# Fitting a nanobody to the helical face of FlgN

The nanobody covered a mostly helical surface of the flagellar protein FlgN from Pontibacter. There, two helical stretches offered a patch of leucine, valine and other nonpolar side chains, set among several glutamates.

Target sequence: MENLVEYLDESLVPLEEKTKTYLDVEHNIRLLEVELLSLQSIRPDFSPDSQDAEQSASAGNLSRKLNDKEKRLAELVEYYKALRQEVINMLPETNRLFELNLGYGPSMVGYFTIDPETHQPLPEPVLRIVH

Starting nanobody: EVQLVESGGGLVQAGGSLRLSCAASGSSSVRLLMRWYRQAPGKQRELVASIWVLYFPVYVDSVKGRFTISRDNAENTLYLQMNSLKPEDTAVYYCWDKHYGYPPQYYWGQGTQVTVSS

Backbone model:
């Protein structure tokens, strides 16, 4: 087990690096969502109370902060989708797990169109990353 | 234009489970925030659960521990797993999306009926 992890298959190094980047972007999306959730807690969840909310300079600043972070989230999500597709394209086969070293010991990556327990087609294909 | 289509509703006895799905089709804009609402007969539509793109589900107190909102790897489908169903959960369930844009765009599904018998 240990002796095969580090450089067992050089053809999998691009997949390994892409998977690390994919997971890093996933983490950054999560952090940004925490920020967005926190900002919503500061501003009550009302539909705009138009006149009172309009007159506050700090309300305008909060609205700009929300818009900027939502723009950033949309950008990260598009990047995340592209990375997902690259990981899928780099896998040698579907419906099989491949062992990778993602920095915390062995991890498994696979892209599945068939449920391995029931042998039935999945309603949607699943990219599976197991740590 | 974006269309949201709910499915998975039906008749179930108290204590049972249902899983609702909401599939989105159309526009390529990013879904930022997704929610389930419900409307019981004679009542106003109320929030049930919400979720951001990947994480941080939020629930109304009456469903905490019983309902789970989720989104799978195909980001066009939203789910609501409903366990330990009670007659007071009887309602039409609607999905709702906020999409990125200037201004942001909001969409409602047509709804799916959930009926919980005692």
């Amino acid at each position: 087990m240990e002796n095969l992890v580090e450089y067992l298959d050089e053809s999998l190094v691009p997949l390994e690096e892409k998977t690390k980047t994919y997971l890093d972007v996933e983490h950054n999306i999560r952090l940004l969502e925490v920020e967005l959730l926190s900002l919503q807690s500061i501003r009550p969840d009302f539909s705009p109370d138009s006149q009172d909310a309009e007159q506050s300079a700090s309300a305008g600043n909060l609205s700009r902060k929300l818009n900027d972070k939502e723009k950033r989230l949309a950008e990260l999500v598009e990047y995340y989708k592209a990375l997902r597709q690259e990981v899928i394209n780099m896998l040698p086969e579907t419906n099989r797990l491949f062992e990778l070293n993602l920095g915390y010991g062995p991890s498994m990556v696979g892209y599945f169109t068939i449920d391995p327990e029931t042998h039935q087609p999945l309603p949607e294909p699943v990219l599976r990353i197991v740590h | 234009e974006v269309q949201l289509v709910e499915s998975g509703g039906g008749l179930v006895q108290a204590g049972g489970s249902l899983r609702l799905s909401c599939a989105a089709s159309g526009s390529s804009s990013v879904r930022l925030l997704m929610r389930w609402y419900r409307q019981a007969p004679g009542k106003q539509r109320e929030l049930v659960a919400s979720i951001w793109v990947l994480y941080f589900p939020v629930y109304v107190d009456s469903v905490k521990g019983r309902f789970t909102i989720s989104r799978d790897n195909a980001e066009n489908t939203l789910y609501l797993q409903m366990n330990s169903l009670k007659p007071e959960d009887t309602a039409v369930y609607y999905c709702w999306d906020k999409h990125y844009g200037y201004p942001p765009q909001y969409y409602w599904g047509q709804g799916t009926q959930v009926t919980v018998s005692s």

All structures and changes in binding described here were computed, and none was checked by experiment. Residues are numbered sequentially along each chain, not by an antibody scheme. Each variant was built from and compared with the working design, the best one up to that point.

## V53A

In the binder's CDR2, Val53 lay against target Leu73 and Val77 and made a backbone hydrogen bond to target Glu33. With alanine, predicted binding was essentially unchanged, and the substitution was not kept. The hydrogen bond survived while the nonpolar contacts disappeared, suggesting that those contacts contributed little.

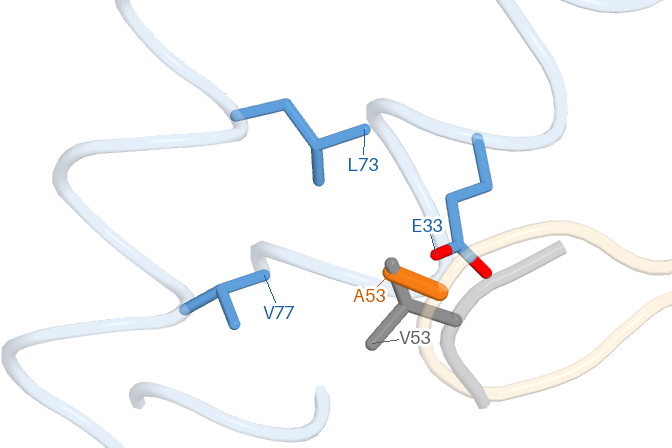
V53A beside target Glu33, Leu73 and Val77, with the old side chain gray, the new one orange and target residues blue. Here and below, any dashes link polar atoms that lie close in one sampled model; the text counts only contacts that most of the models share.

## L32D

Leu32, in the binder's CDR1, rested on target Glu70 and Leu73. The aspartate variant was predicted to bind more weakly and was set aside. It could not be placed reliably on the target, but trading a nonpolar contact for a negative charge near Glu70 was a plausible cause.

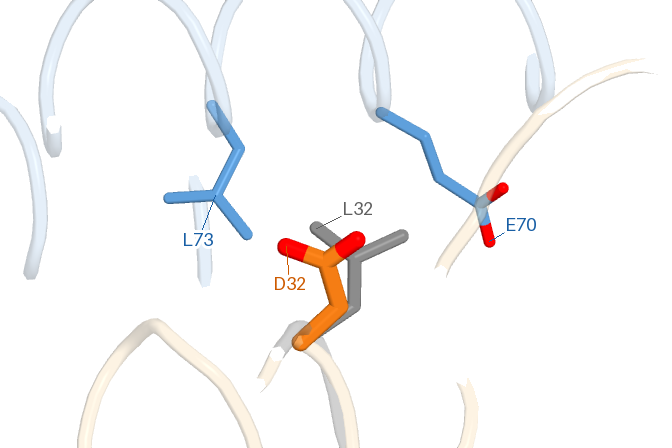
L32D laid onto the earlier design's pose, near target Glu70 and Leu73.

## V58A

Binder Val58, in CDR2, only grazed target Leu37. Shortening it to alanine was predicted to be harmless, though with no clear gain the valine stayed. Alanine made no lasting target contact, so the original touch probably mattered little.

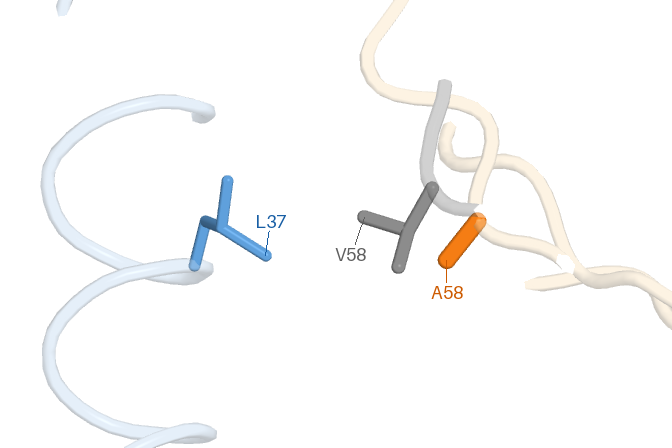
V58A beside target Leu37.

## L32Y

This substitution put an aromatic ring where binder Leu32 met target Glu70 and Leu73. Predicted binding was reduced, and leucine remained. No dependable binding geometry emerged. Taken with the aspartate result, this suggested a site suited to a nonpolar side chain of moderate size.

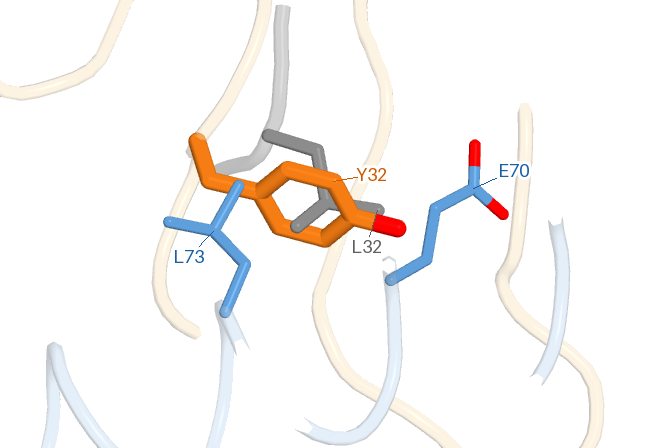
L32Y beside target Glu70 and Leu73.

## V30T, Y55F and F56L

Binder Val30, in CDR1, contacted target Ala74, Val77 and Glu78. In CDR2, Tyr55 lay against target Arg30 and made a backbone hydrogen bond to Glu33, while binder Phe56 covered target Glu33, Val34 and Leu37. Together the three substitutions improved predicted binding, and this variant became the working design.

Thr30 kept the contacts with Ala74 and Val77 and hydrogen-bonded to Glu78, as suits a side chain shaped like valine but bearing a hydroxyl. Phe55 retained the backbone bond but lost Arg30, and Leu56 still met Glu33 and Val34. Elsewhere, binder Val58 settled onto target Leu37, and binder Asn73 gained hydrogen bonding to target Glu124. The added polar contacts may have helped, but no single substitution could be credited.

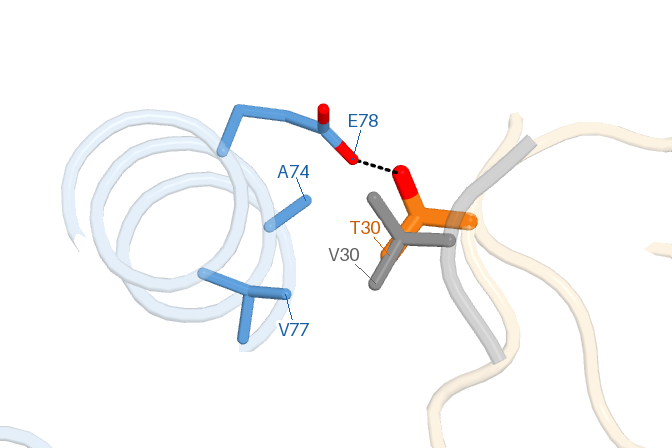
V30T beside target Ala74, Val77 and Glu78.

## L56Y, W96T and K98D

Binder Leu56 touched target Glu33 and Val34. In CDR3, Trp96 had no stable target contact, whereas Lys98 formed a salt bridge with target Glu70. The combination was expected to hurt binding greatly and was dropped. Its placement was uncertain. Reversing the charge opposite Glu70 could have caused repulsion, although the larger residue at 56 or the loss of tryptophan might also have contributed.

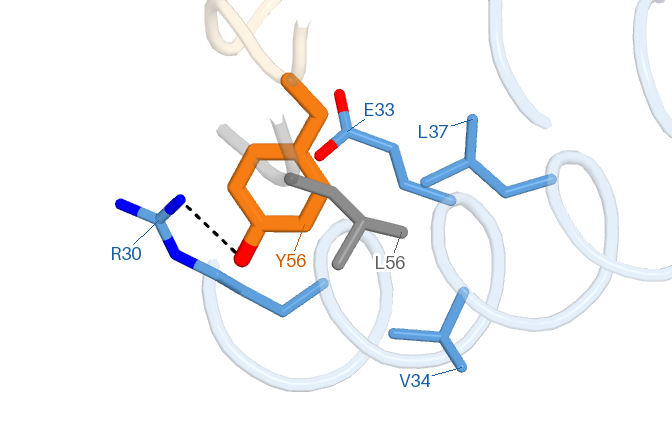
L56Y beside target Arg30, Glu33, Val34 and Leu37.

## Y106D

Tyr106, in the binder's CDR3, had no persistent contact with the target. Replacing it with aspartate was predicted to be very harmful, so tyrosine was retained. The variant had no reliable pose, and the earlier contacts did not explain the loss. An effect on the loop's shape in this particular design was one possibility.

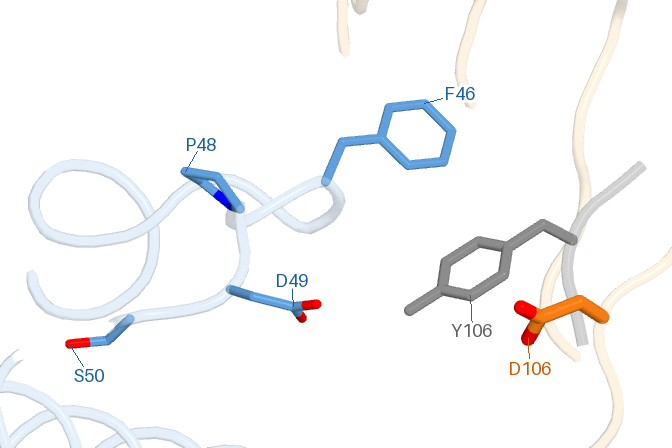
Y106D with target Phe46, Pro48, Asp49 and Ser50.

## W52Y, L56W and Y100D

In CDR2, binder Trp52 spanned target Glu33, Leu36, Gln40 and Leu73, and binder Leu56 met target Glu33 and Val34. Tyr100 of CDR3 lay along target Glu70, Lys71 and Ala74. This variant was predicted to bind far more weakly and was not carried forward. Its contacts could not be assigned. Aspartate near Glu70 and a bulky ring at 56 were both plausible liabilities, inseparable here from the change at 52.

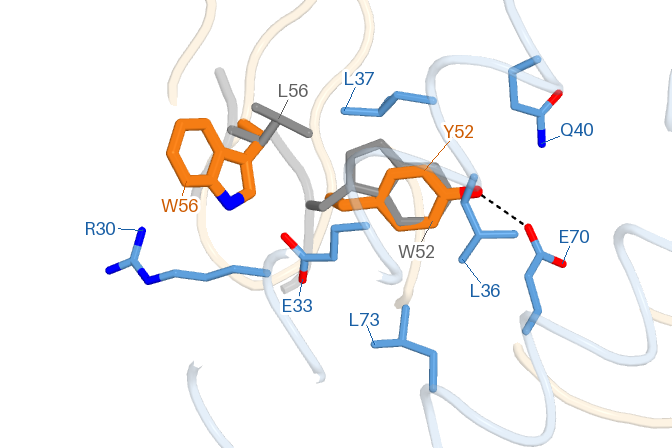
W52Y and L56W among target residues including Glu33, Leu36, Leu37, Gln40 and Leu73.

## L54E, L56N and Y106D

Binder Leu54, in CDR2, nestled against target Glu26, Ile29 and Tyr80 and made a backbone hydrogen bond to Glu33. Binder Leu56 contacted target Glu33 and Val34, while Tyr106 had no regular partner on the target. Predicted binding was sharply reduced, leaving the working design as it was. No trustworthy complex was obtained. Making both leucines polar probably removed useful packing, but Y106D alone had already produced a large predicted loss.

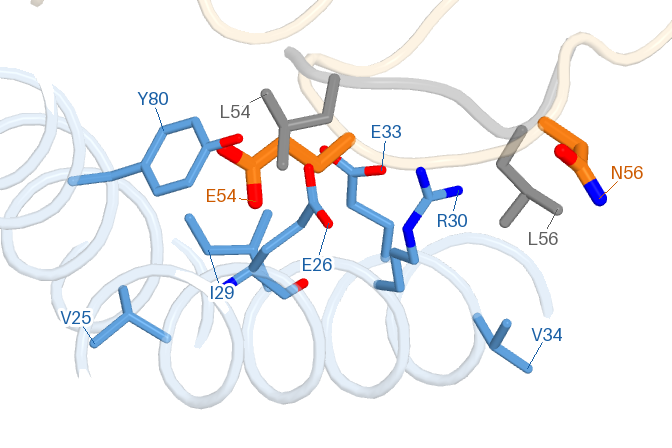
L54E and L56N laid onto the earlier design's pose, near target Glu26, Ile29, Glu33, Val34 and Tyr80.

## L33Q

Leu33 of the binder's CDR1 made only glancing contact with target Gln40. With glutamine there, the nanobody was predicted to bind much more tightly, and it became the working design.

Gln33 also just brushed Gln40. Binder Asn73 lost a hydrogen bond to target Glu124, and binder Glu75 lost its salt bridge to target Lys81. These contacts did not account for the gain, even though it belonged to this substitution alone.

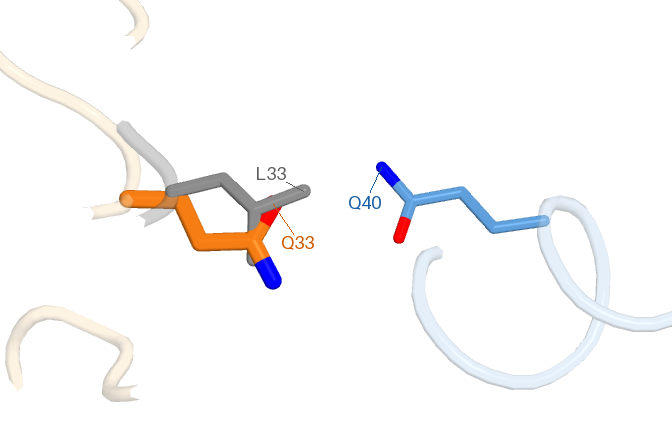
L33Q beside target Gln40.

## R35M, Y100R and Y106W

Binder Arg35, in CDR1, lightly touched target Gln40 and Phe46, and binder Tyr100 lay on target Glu70, Lys71 and Ala74. Binder Tyr106 now contacted target Phe46 and Gln51 and hydrogen-bonded to target Glu54. Changing all three was predicted to be strongly harmful, and none was kept. The variant found no convincing position on the target. Losing the ring at 100 or the hydroxyl at 106 might have mattered, as might losing the charge at 35.

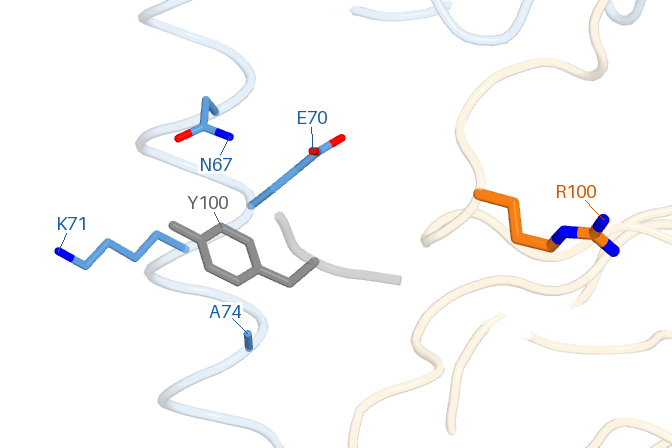
Y100R laid onto the earlier design's pose, near target Asn67, Glu70, Lys71 and Ala74.

## V58N

In this working design, binder Val58 sat against target Leu37. Asparagine left predicted binding about the same and was not adopted. It only skimmed Leu37, while binder Tyr106 gained packing against target Glu54. Like the alanine variant, this pointed to a tolerant position.

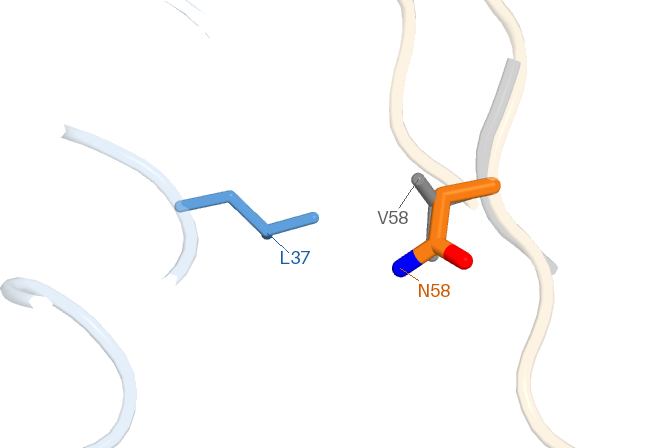
V58N beside target Leu37.

## R31I, W52I and V53G

Binder Arg31, in CDR1, had no consistent target contact. Binder Trp52 covered target Glu33, Leu36, Gln40 and Leu73, and its neighbour Val53 touched target Val77 and made a backbone hydrogen bond to Glu33. Predicted binding was greatly improved, and all three substitutions entered the working design.

Ile31 remained without a steady partner, Ile52 lay against target Glu33 and Leu37, and Gly53 made only faint contact with Glu33 and Leu73. Nearby, binder Leu54 exchanged target Ile29 for Val77, while binder Phe55 gained target Ile29 and Tyr80. Smaller residues at 52 and 53 may have let CDR2 seat its nonpolar tip better, though the individual effects were not separated.

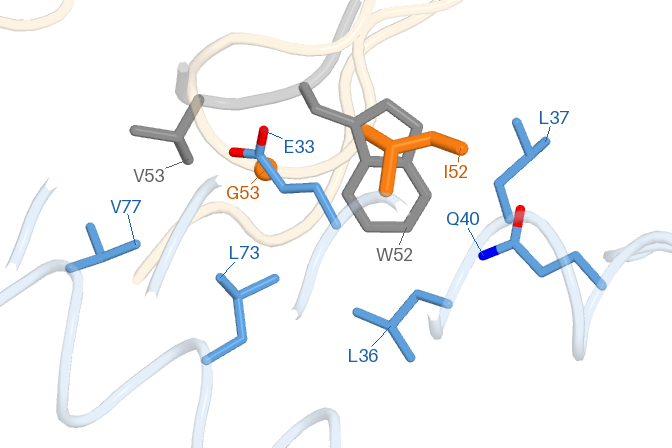
W52I and V53G beside target Glu33, Leu36, Leu37, Gln40, Leu73 and Val77.

## K98R, P104A and Y106D

In the binder's CDR3, Lys98 formed its salt bridge with target Glu70, Pro104 grazed the same glutamate, and Tyr106 again lacked a stable target contact. The set was expected neither to help nor to hurt appreciably, so the working design stood.

Arg98 preserved the salt bridge, Ala104 still brushed Glu70, and Asp106 had no lasting contact, although the binder's pose shifted. The contrast with Y106D alone suggested that the cost of that substitution depended on the surrounding sequence.

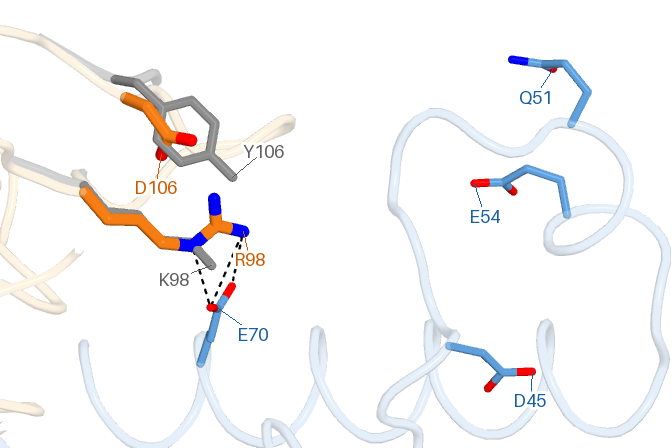
K98R and Y106D with target Asp45, Gln51, Glu54 and Glu70.

## L32E, F55K and P104N

Binder Leu32 rested on target Glu70, Leu73 and Ala74. Binder Phe55 contacted target Glu26, Ile29, Arg30, Glu33 and Tyr80, with a backbone hydrogen bond to Glu33, and binder Pro104 lightly met Glu70. The variant was predicted to bind much more weakly and was discarded. Its interface could not be modelled with confidence. Putting charges into two well-packed nonpolar positions was the likeliest explanation.

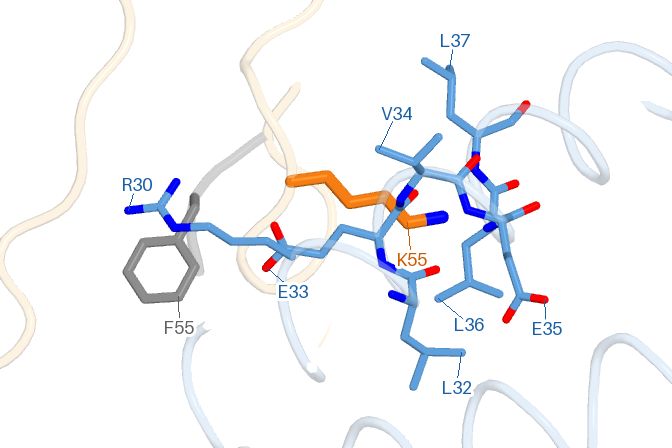
F55K laid onto the earlier design's pose, near target Arg30, Glu33, Val34 and Leu37.

## The resulting design and what FlgN favored

The best design overall came from the R31I, W52I and V53G variant, which also carried V30T, L33Q, Y55F and F56L. It was predicted to bind far more tightly than the starting nanobody, with a confidently modelled interface.

Final nanobody: EVQLVESGGGLVQAGGSLRLSCAASGSSSTILQMRWYRQAPGKQRELVASIIGLFLPVYVDSVKGRFTISRDNAENTLYLQMNSLKPEDTAVYYCWDKHYGYPPQYYWGQGTQVTVSS

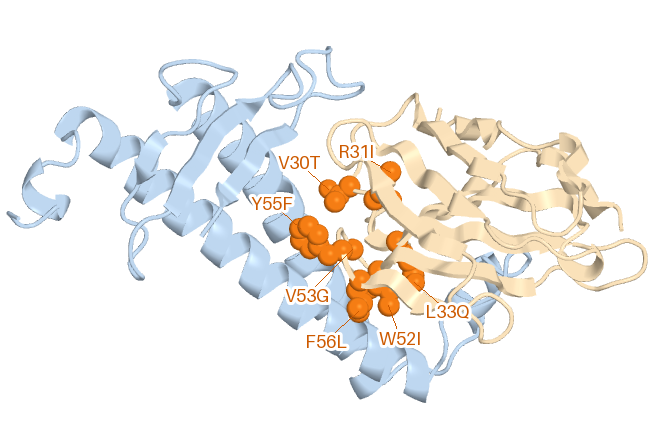
The whole final complex, with the target pale blue, the binder pale orange and side chains that differ from the start as orange spheres.

The predictions favored a nonpolar CDR2, with binder Leu54, Phe55 and Leu56 covering target Ile29, Val34, Leu37, Val77 and Tyr80 while making backbone hydrogen bonds to Glu33. Smaller residues at binder positions 52 and 53 accompanied that fit, and position 58 tolerated change. In CDR1, the preferred design had threonine at 30 to bond with target Glu78, leucine at 32 against target Leu73, and glutamine at 33 for reasons the contacts left open.

In CDR3, the predictions supported lysine or arginine at 98 opposite target Glu70, and tyrosine at 100 along the same helix. The final model also engaged a target loop, pairing binder Arg35 with target Asp45 and placing framework Tyr37, Arg45 and Trp108 against target Pro48.

The clearest choices to avoid were aspartate and tyrosine at binder position 32. Combined substitutions also argued, less directly, against charges at 54, 55 and 100, an acid at 98, and polar or very bulky residues at 56. Aspartate at 106 was predicted to be harmful in one setting and harmless in another, so such a substitution needs judging afresh whenever the design around it changes.